Nanobody mutations against an IclR-type helix-turn-helix protein

The target is an HTH iclR-type domain-containing protein from Actinomycetes: MSEIFPDKFTPIERTIVGEAAALLALLGSHSMSVGQLYTEHRQTEASSTYDSFAAALTLLYGAGVLDYRDQIVRVT

The starting binder is a nanobody: DVQLQASGGGSVQAGGSLRLSCVASQNISDLWILGWYRQVPGSQRERVALIVADYINYAGSVEGRFTISRDNAKNSIYLQMNNLKPEDSAVYYCRATGISDYWGQGTQVTVSS

A model of the two together, with the target as the first chain:
Amino acid sequence: MSEIFPDKFTPIERTIVGEAAALLALLGSHSMSVGQLYTEHRQTEASSTYDSFAAALTLLYGAGVLDYRDQIVRVT
Amino acid sequence: DVQLQASGGGSVQAGGSLRLSCVASQNISDLWILGWYRQVPGSQRERVALIVADYINYAGSVEGRFTISRDNAKNSIYLQMNNLKPEDSAVYYCRATGISDYWGQGTQVTVSS
């Protein structure tokens, strides 16, 4: 992991909402399992933890933008 | 604690336009999912448009006709609704959600044929 240079403020890319936006972009029109989504997410965001991923996913679900059926997520 | 005040609803003929506004009592930032939802009596509240950081999402039924935007200096979110159809008639609610979840009181949009 490279150092985060602009200091102790968290840039939007490292917030739960920023992570949620990244998940939406990754999903696009695809459907995949939660595990597949996490694995693919970590390929570009290696510092992401499962806890932050789960929080972001939960936020998107509560916003009504995700459909979740049989362990598969997709953008509705 | 955030308070959201929605306004701009009204009655319009099909094909018309309306612009909804939602003013927050505090700074709203990229740390919130911001959006507009709508509900007709007897149905569940449905997503219309969201801002998720720099990502914007629209329900398929409104894509190309509605535009969500924000003005951080005015703590406001907007929904520009063009080419309105009778099926767009509903109460429209703004929402800010993140660590907490806040809803506006709603504003009625009525589109007559």
């Amino acid at each position: 992991m490279s150092e985060i240079f602009p200091d102790k403020f968290t840039p939007i890319e490292r917030t739960i909402v920023g992570e949620a936006a990244a998940l939406l972009a990754l999903l696009g029109s695809h459907s995949m399992s939660v595990g597949q989504l996490y694995t693919e997410h970590r390929q570009t965001e290696a510092s992401s933890t499962y806890d932050s991923f789960a929080a972001a996913l939960t936020l998107l679900y509560g916003a009504g933008v995700l459909d979740y059926r049989d362990q598969i997520v997709r953008v509705t | 604690d955030v308070q959201l005040q929605a306004s701009g609803g009204g009655s319009v003929q099909a094909g018309g336009s309306l612009r909804l506004s939602c003013v927050a009592s505090q700074n709203i930032s990229d740390l919130w999912i911001l959006g507009w939802y709508r509900q007709v009596p007897g149905s569940q509240r449905e997503r219309v448009a969201l801002i998720v950081a720099d990502y914007i999402n629209y329900a398929g039924s409104v894509e190309g006709r509605f535009t969500i935007s924000r003005d951080n200096a005015k703590n406001s979110i907007y929904l520009q609704m063009n080419n309105l159809k009778p099926e767009d008639s509903a109460v429209y609610y703004c929402r800010a959600t993140g660590i907490s979840d806040y809803w506006g009181q709603g504003t009625q949009v009525t589109v007559s044929s």

The site is largely helical and nonpolar. The binder's CDR1 meets target Ile12, Thr15, Leu59 and Ala63, while CDR2 covers target Ala20, Ala21, Leu24, Ala25 and Val65. Binder Tyr37, Arg47 and Arg95 hydrogen-bond to the target backbone.

All structures and binding outcomes here come from computation, not experiment. Residues are numbered sequentially along each chain. Mutations are always in the binder, and each mutant is compared with the parent sequence, the best design so far.

1. Q: Tyr replaces Trp32, which grazes target Val17, and Arg replaces Asn57, which grazes target Val65 and Val75. What happens? A: Predicted affinity increases, and both mutations are carried forward. Arg57 packs on target Val75, perhaps thanks to its longer chain, while Tyr32 still only brushes target Val17. Contact with target Ala63 passes from binder Ile33 and Tyr37 to Arg95 and Thr97. Neither mutation can be credited alone.

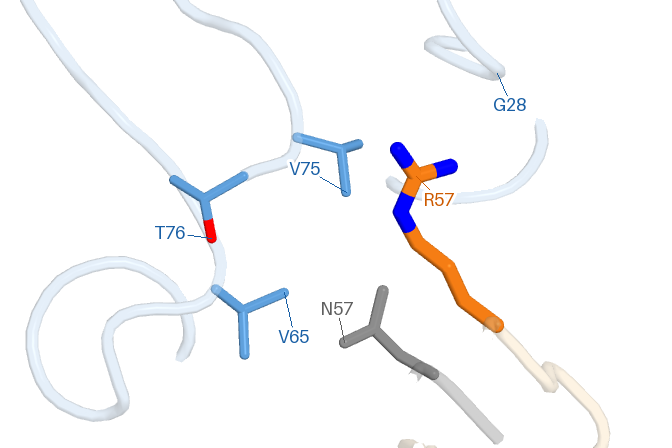
Asn57 to Arg is shown near target Val65 and Val75, with the old side chain gray, the new one orange and the target's residues blue. Here and below, any dashes link polar atoms that lie close in one sampled model; the text follows the consensus of the predictions, so the two can differ.

2. Q: Ala53 lightly touches target Val17 and Ala21. What does Ala53 to Ser do? A: It is predicted to be tolerated, with no clear gain, so the parent stays. Serine makes the same faint contacts, and its hydroxyl apparently finds no partner.

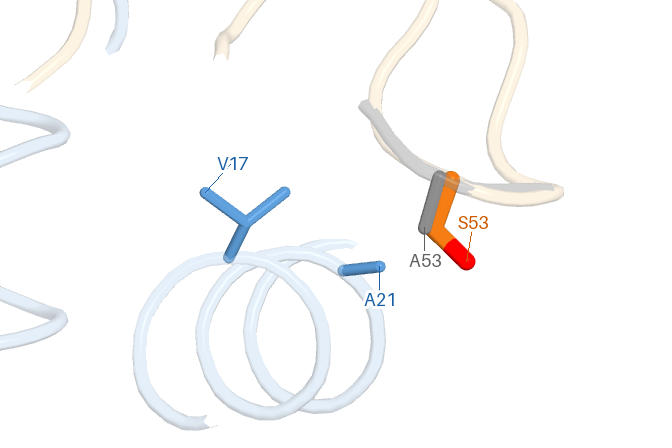
Ala53 to Ser is shown beside target Val17 and Ala21.

3. Q: Tyr55 lies on target Ala21, Leu24 and Ala25, Thr97 on target Ala63, and Ile99 on target Glu13. How do Tyr55 to Val, Thr97 to Ile and Ile99 to Tyr fare together? A: Predicted affinity decreases sharply, and all are dropped. The pose shifts, Val55 misses target Ala25, and neither Ile97 nor Tyr99 holds a steady contact. Losses in both CDR2 and CDR3 may contribute.

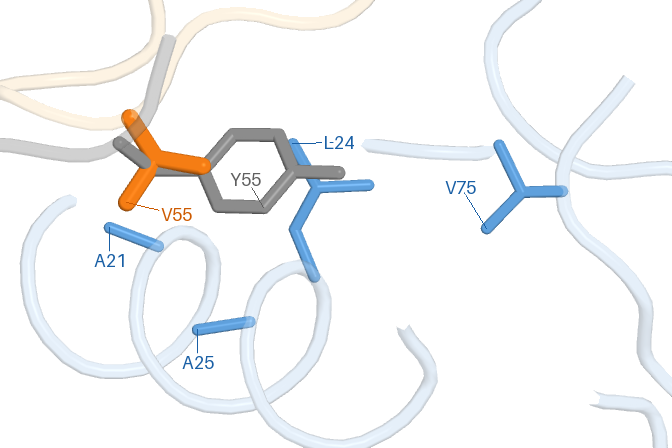
Tyr55 to Val is shown with target Ala21, Leu24 and Ala25.

4. Q: Val52 sits against target Ala20, Ala21 and Leu24, Ala53 grazes target Val17 and Ala21, and Thr97 meets target Ala63. What follows from Val52 to Trp, Ala53 to Ile and Thr97 to Met? A: By the model, this mutant is far less likely to bind, and it is set aside. No reliable complex emerges. Extra bulk against the target helix may prevent a close fit, though the cause is not isolated.

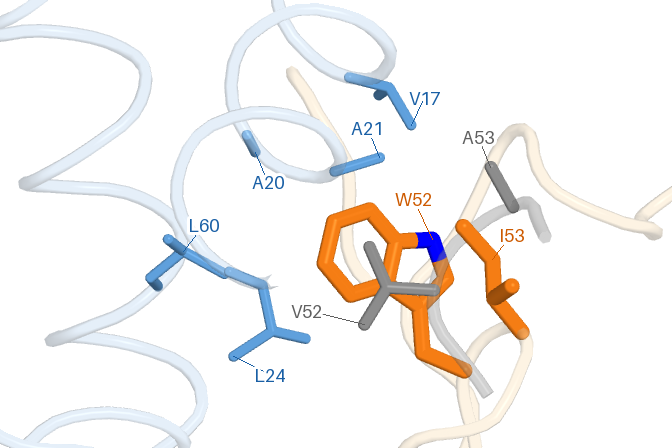
Val52 to Trp and Ala53 to Ile are shown near target Val17, Ala20, Ala21 and Leu24.

5. Q: Thr97 rests on target Ala63. What about Thr97 to Phe alone? A: It is predicted to improve binding and joins the parent sequence. The ring spreads over target Leu59, Gly62 and Ala63. Glycine and alanine leave a shallow surface that a flat, nonpolar ring probably covers better than threonine can.

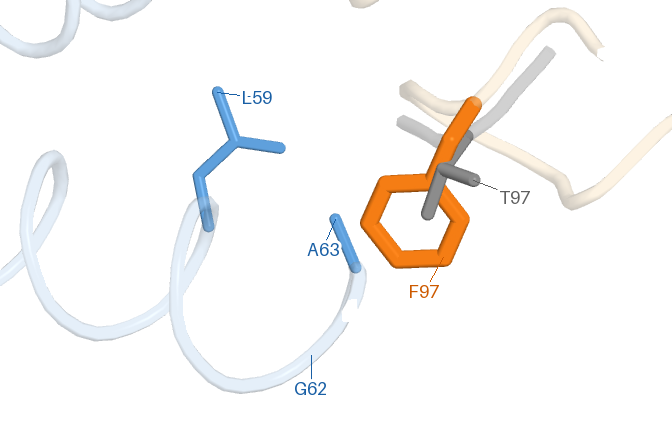
Thr97 to Phe is shown with target Leu59, Gly62 and Ala63.

6. Q: Asn27 has no steady contact, and Leu31 skims target Val17. What comes of Asn27 to Trp with Leu31 to Phe? A: Predicted affinity is essentially unchanged, so the parent stands. Trp27 finds no lasting partner, and Phe31 only brushes target Phe9. In a shifted pose, binder Tyr32 gains packing and Arg57 bonds to target Gly28, but Arg47 loses target Gly64 and Phe97 loses target Leu59. These changes may cancel.

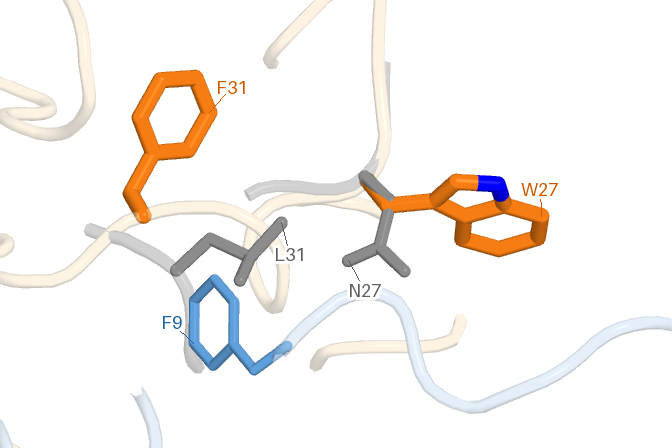
Leu31 to Phe and Asn27 to Trp are shown with target Phe9, the old binder laid onto the new pose.

7. Q: Leu50 contacts target Val65, and Phe97 covers target Leu59, Gly62 and Ala63. What is the effect of Leu50 to Lys with Phe97 to Tyr? A: The pair is predicted to be severely damaging and is not kept. The model cannot place the binder with confidence. Both mutations bring polar groups to nonpolar contacts, and burying lysine's charge could be especially costly.

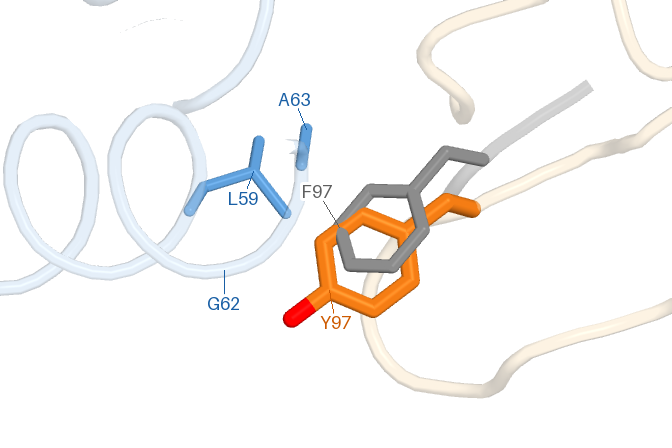
Phe97 to Tyr is shown near target Leu59, Gly62 and Ala63.

8. Q: Asp30, like Leu31, grazes target Val17, while Asn27 has no stable partner. What if Asp30 to Gln accompanies Asn27 to Trp and Leu31 to Phe? A: Predicted affinity is higher, and this becomes the parent sequence. The pose shifts, bringing Trp27 and Gln30 against target Lys8. Binder Tyr32 packs on target Glu13 and Val17 and hydrogen-bonds to Glu13, although Phe97 leaves target Leu59 and Arg47 loses target Gly64. Only Gln30 distinguishes this from mutant 6, so it makes the difference in this background. Shedding a negative charge may help CDR1 settle near target Glu13.

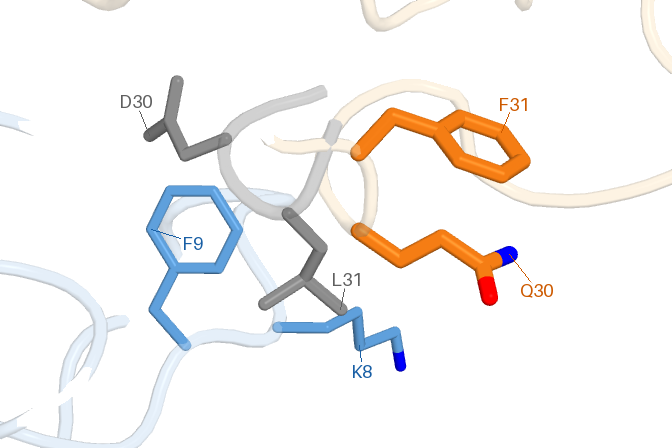
Asp30 to Gln and Leu31 to Phe are shown with target Lys8 and Phe9, the old binder laid onto the new pose.

9. Q: Tyr32 now touches target Phe9, Val17 and Leu59 and hydrogen-bonds to target Glu13. How does Tyr32 to His compare? A: Predicted affinity is lower, so tyrosine stays. Histidine keeps target Val17 and Leu59 but loses Phe9 and Glu13, probably because it lacks the reach of tyrosine's ring and hydroxyl.

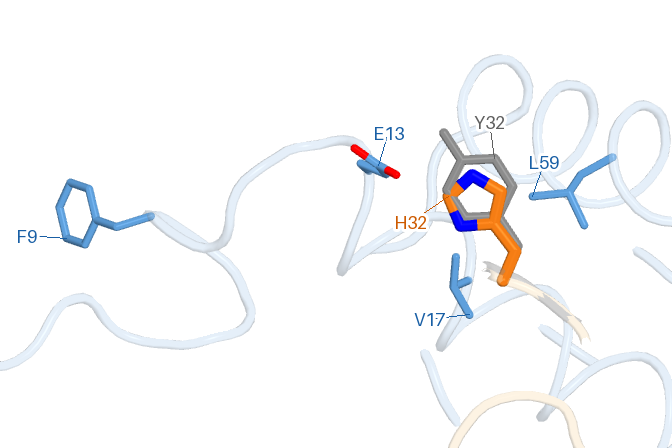
Tyr32 to His is shown with target Phe9, Glu13, Val17 and Leu59.

10. Q: Tyr55 covers target Ala21, Leu24 and Ala25. What does Tyr55 to Val do by itself? A: It is predicted to impair binding and is discarded. Valine touches the same residues, and binder Arg57 even gains contacts at target Leu24 and Gly28. The contacts do not explain the decline, though valine may bury less surface.

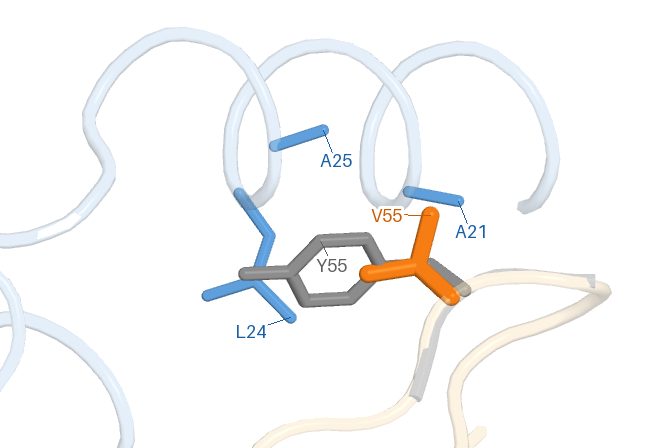
Tyr55 to Val is shown against target Ala21, Leu24 and Ala25.

11. Q: With Tyr55 on that same patch and Phe97 on target Gly62 and Ala63, how do Tyr55 to Phe and Phe97 to Trp fare? A: Predicted affinity decreases steeply, and the parent is retained. Phe55 keeps tyrosine's partners and Trp97 adds target Leu59, but binder Val52 loses target Ala20. So small a change in contacts hardly explains the drop. Either the missing hydroxyl or the larger ring could matter.

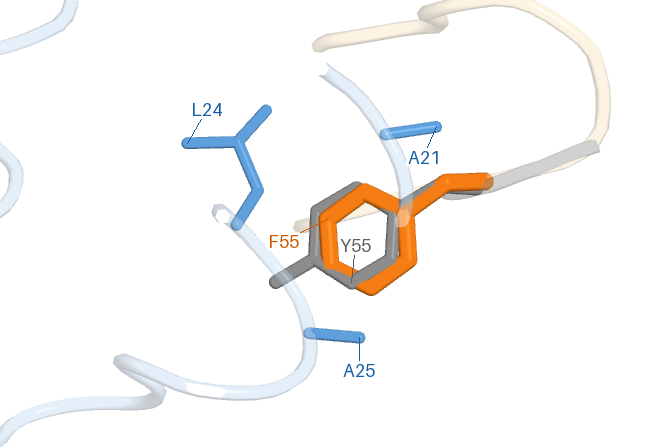
Tyr55 to Phe is shown against target Ala21, Leu24 and Ala25.

12. Q: Arg57 lies on target Val75 and hydrogen-bonds to the backbone of target Gly28. What happens with Arg57 to Val? A: The mutant is much less likely to bind, by the model, so arginine stays. Valine gives up both partners for target Leu24, and binder Arg47 loses a hydrogen bond to target Thr76. The position seems to need length and a hydrogen-bond donor.

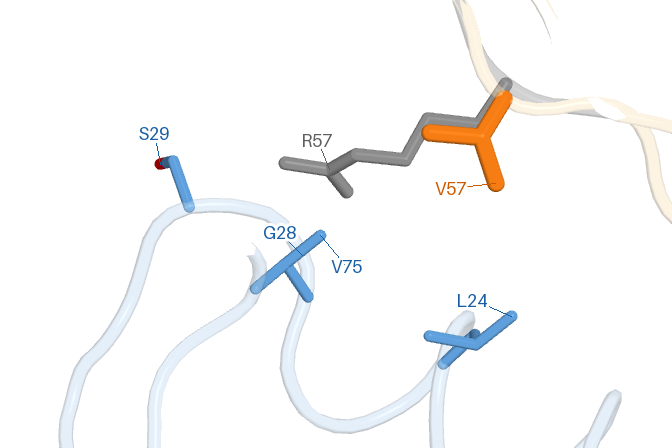
Arg57 to Val is shown with target Leu24, Gly28 and Val75.

13. Q: Ser29 skims target Asp7, Lys8 and Phe9, Tyr32 spans target Phe9, Glu13, Val17 and Leu59, and Arg95 packs and hydrogen-bonds at target Ala63. What of Ser29 to Ile, Tyr32 to Pro and Arg95 to Gln? A: Together they are predicted to impair binding greatly, and none is kept. Ile29 has no steady contact, Pro32 loses target Phe9 and Glu13, and Gln95 scarcely reaches target Ala63. The lost hydrogen bonds are plausible causes, and proline may also distort CDR1.

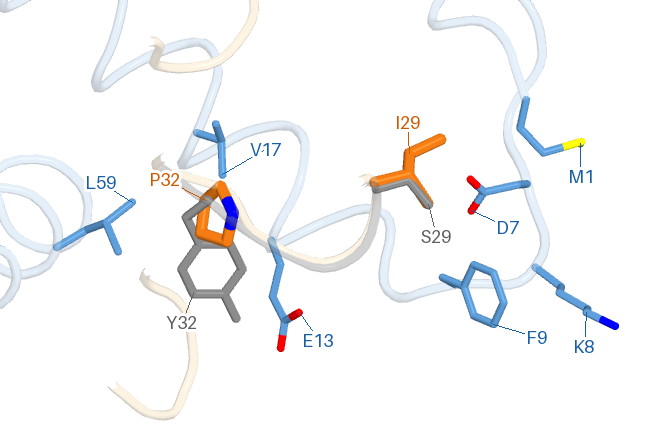
Tyr32 to Pro and Ser29 to Ile are shown with target Lys8, Phe9, Glu13, Val17 and Leu59.

14. Q: Next to Tyr32 and its bond to target Glu13, Ile33 meets target Leu59, while Leu50 meets target Val65. What do Tyr32 to Ile, Ile33 to Trp and Leu50 to Phe do? A: Predicted affinity is far lower, leaving the parent in place. No dependable binding arrangement is found. Isoleucine cannot make tyrosine's hydrogen bond, and the new rings may crowd the interface.

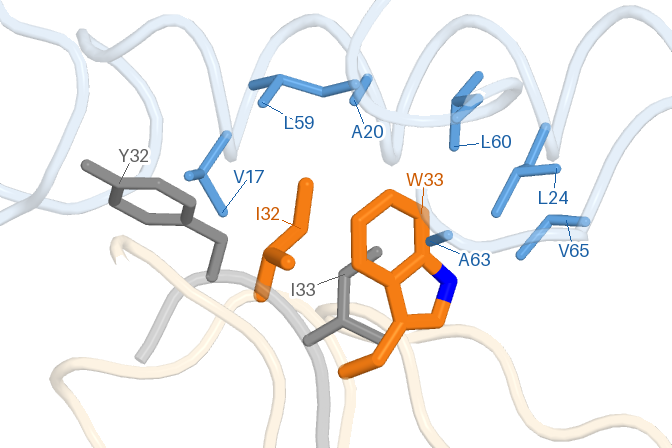
Tyr32 to Ile and Ile33 to Trp are shown near target Val17, Leu59, Leu60 and Ala63.

15. Q: Val52 and Tyr55 together cover target Ala20, Ala21, Leu24 and Ala25. How does Val52 to Asn with Tyr55 to Val turn out? A: It is predicted to be highly damaging and is dropped. The model settles on no trustworthy pose. Val55 alone was less harmful in mutant 10, suggesting that polar asparagine suits this nonpolar helix face poorly.

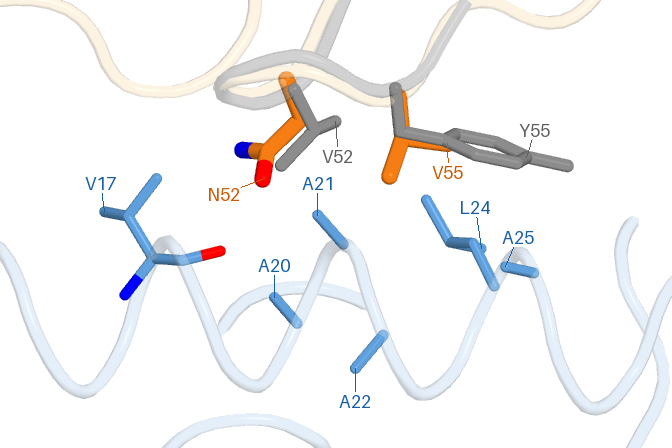
Val52 to Asn and Tyr55 to Val are shown with target Ala20, Ala21, Leu24 and Ala25, the mutant laid onto the parent's pose.

16. Q: Leu50 touches target Val65, Arg57 holds target Gly28 and Val75, and Arg95 bonds to target Ala63. What results from Leu50 to Asn, Arg57 to Lys and Arg95 to Leu? A: Predicted affinity decreases greatly, and the parent stands. Asn50 and Lys57 keep the old contacts, but Leu95 loses the hydrogen bond and only grazes target Ala63, which binder Ile33 and Tyr37 now engage. That loss, or a polar group against target Val65, may be responsible.

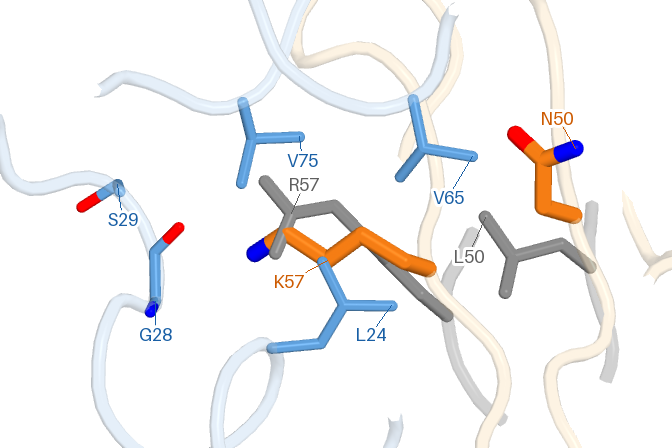
Arg57 to Lys and Leu50 to Asn are shown with target Gly28, Val65 and Val75.

The best design is mutant 8, which carries Asn27 to Trp, Asp30 to Gln, Leu31 to Phe, Trp32 to Tyr, Asn57 to Arg and Thr97 to Phe. Its interface is modelled with confidence, and its predicted affinity is far higher than at the start: DVQLQASGGGSVQAGGSLRLSCVASQWISQFYILGWYRQVPGSQRERVALIVADYIRYAGSVEGRFTISRDNAKNSIYLQMNNLKPEDSAVYYCRAFGISDYWGQGTQVTVSS

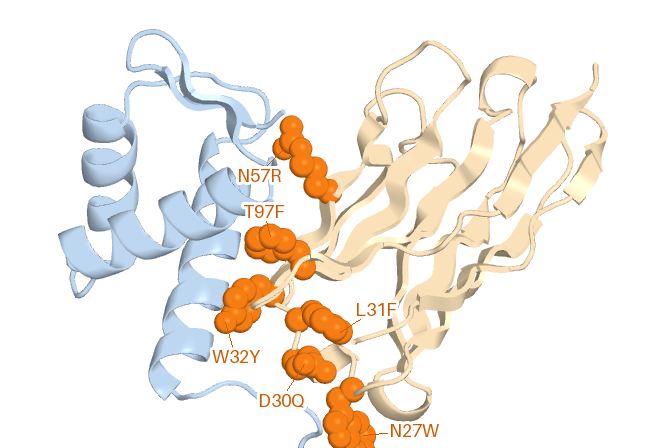
The final complex is shown with the target pale blue, the binder pale orange and the side chains that differ from the start as orange spheres.

For this target, the predictions favor nonpolar packing edged by hydrogen bonds. The best-supported binder choices are Tyr32 reaching target Glu13, the broad ring of Tyr55 over target Ala21, Leu24 and Ala25, the long Arg57 at target Gly28 and Val75, and Phe97 on target Gly62 and Ala63. Neutral Gln30 is favored alongside Trp27 and Phe31, near target Lys8 and Phe9.

On weaker evidence, from combined mutations, the predictions favor keeping modest aliphatic side chains at binder positions 33, 50 and 52, and Arg95 bonded to the target backbone. Binder Arg47 bonds to target Thr76 but is never varied. The predictions advise against shortening binder residues 32, 55 or 57 and, more tentatively, against bulky rings or polar groups at 50 and 52.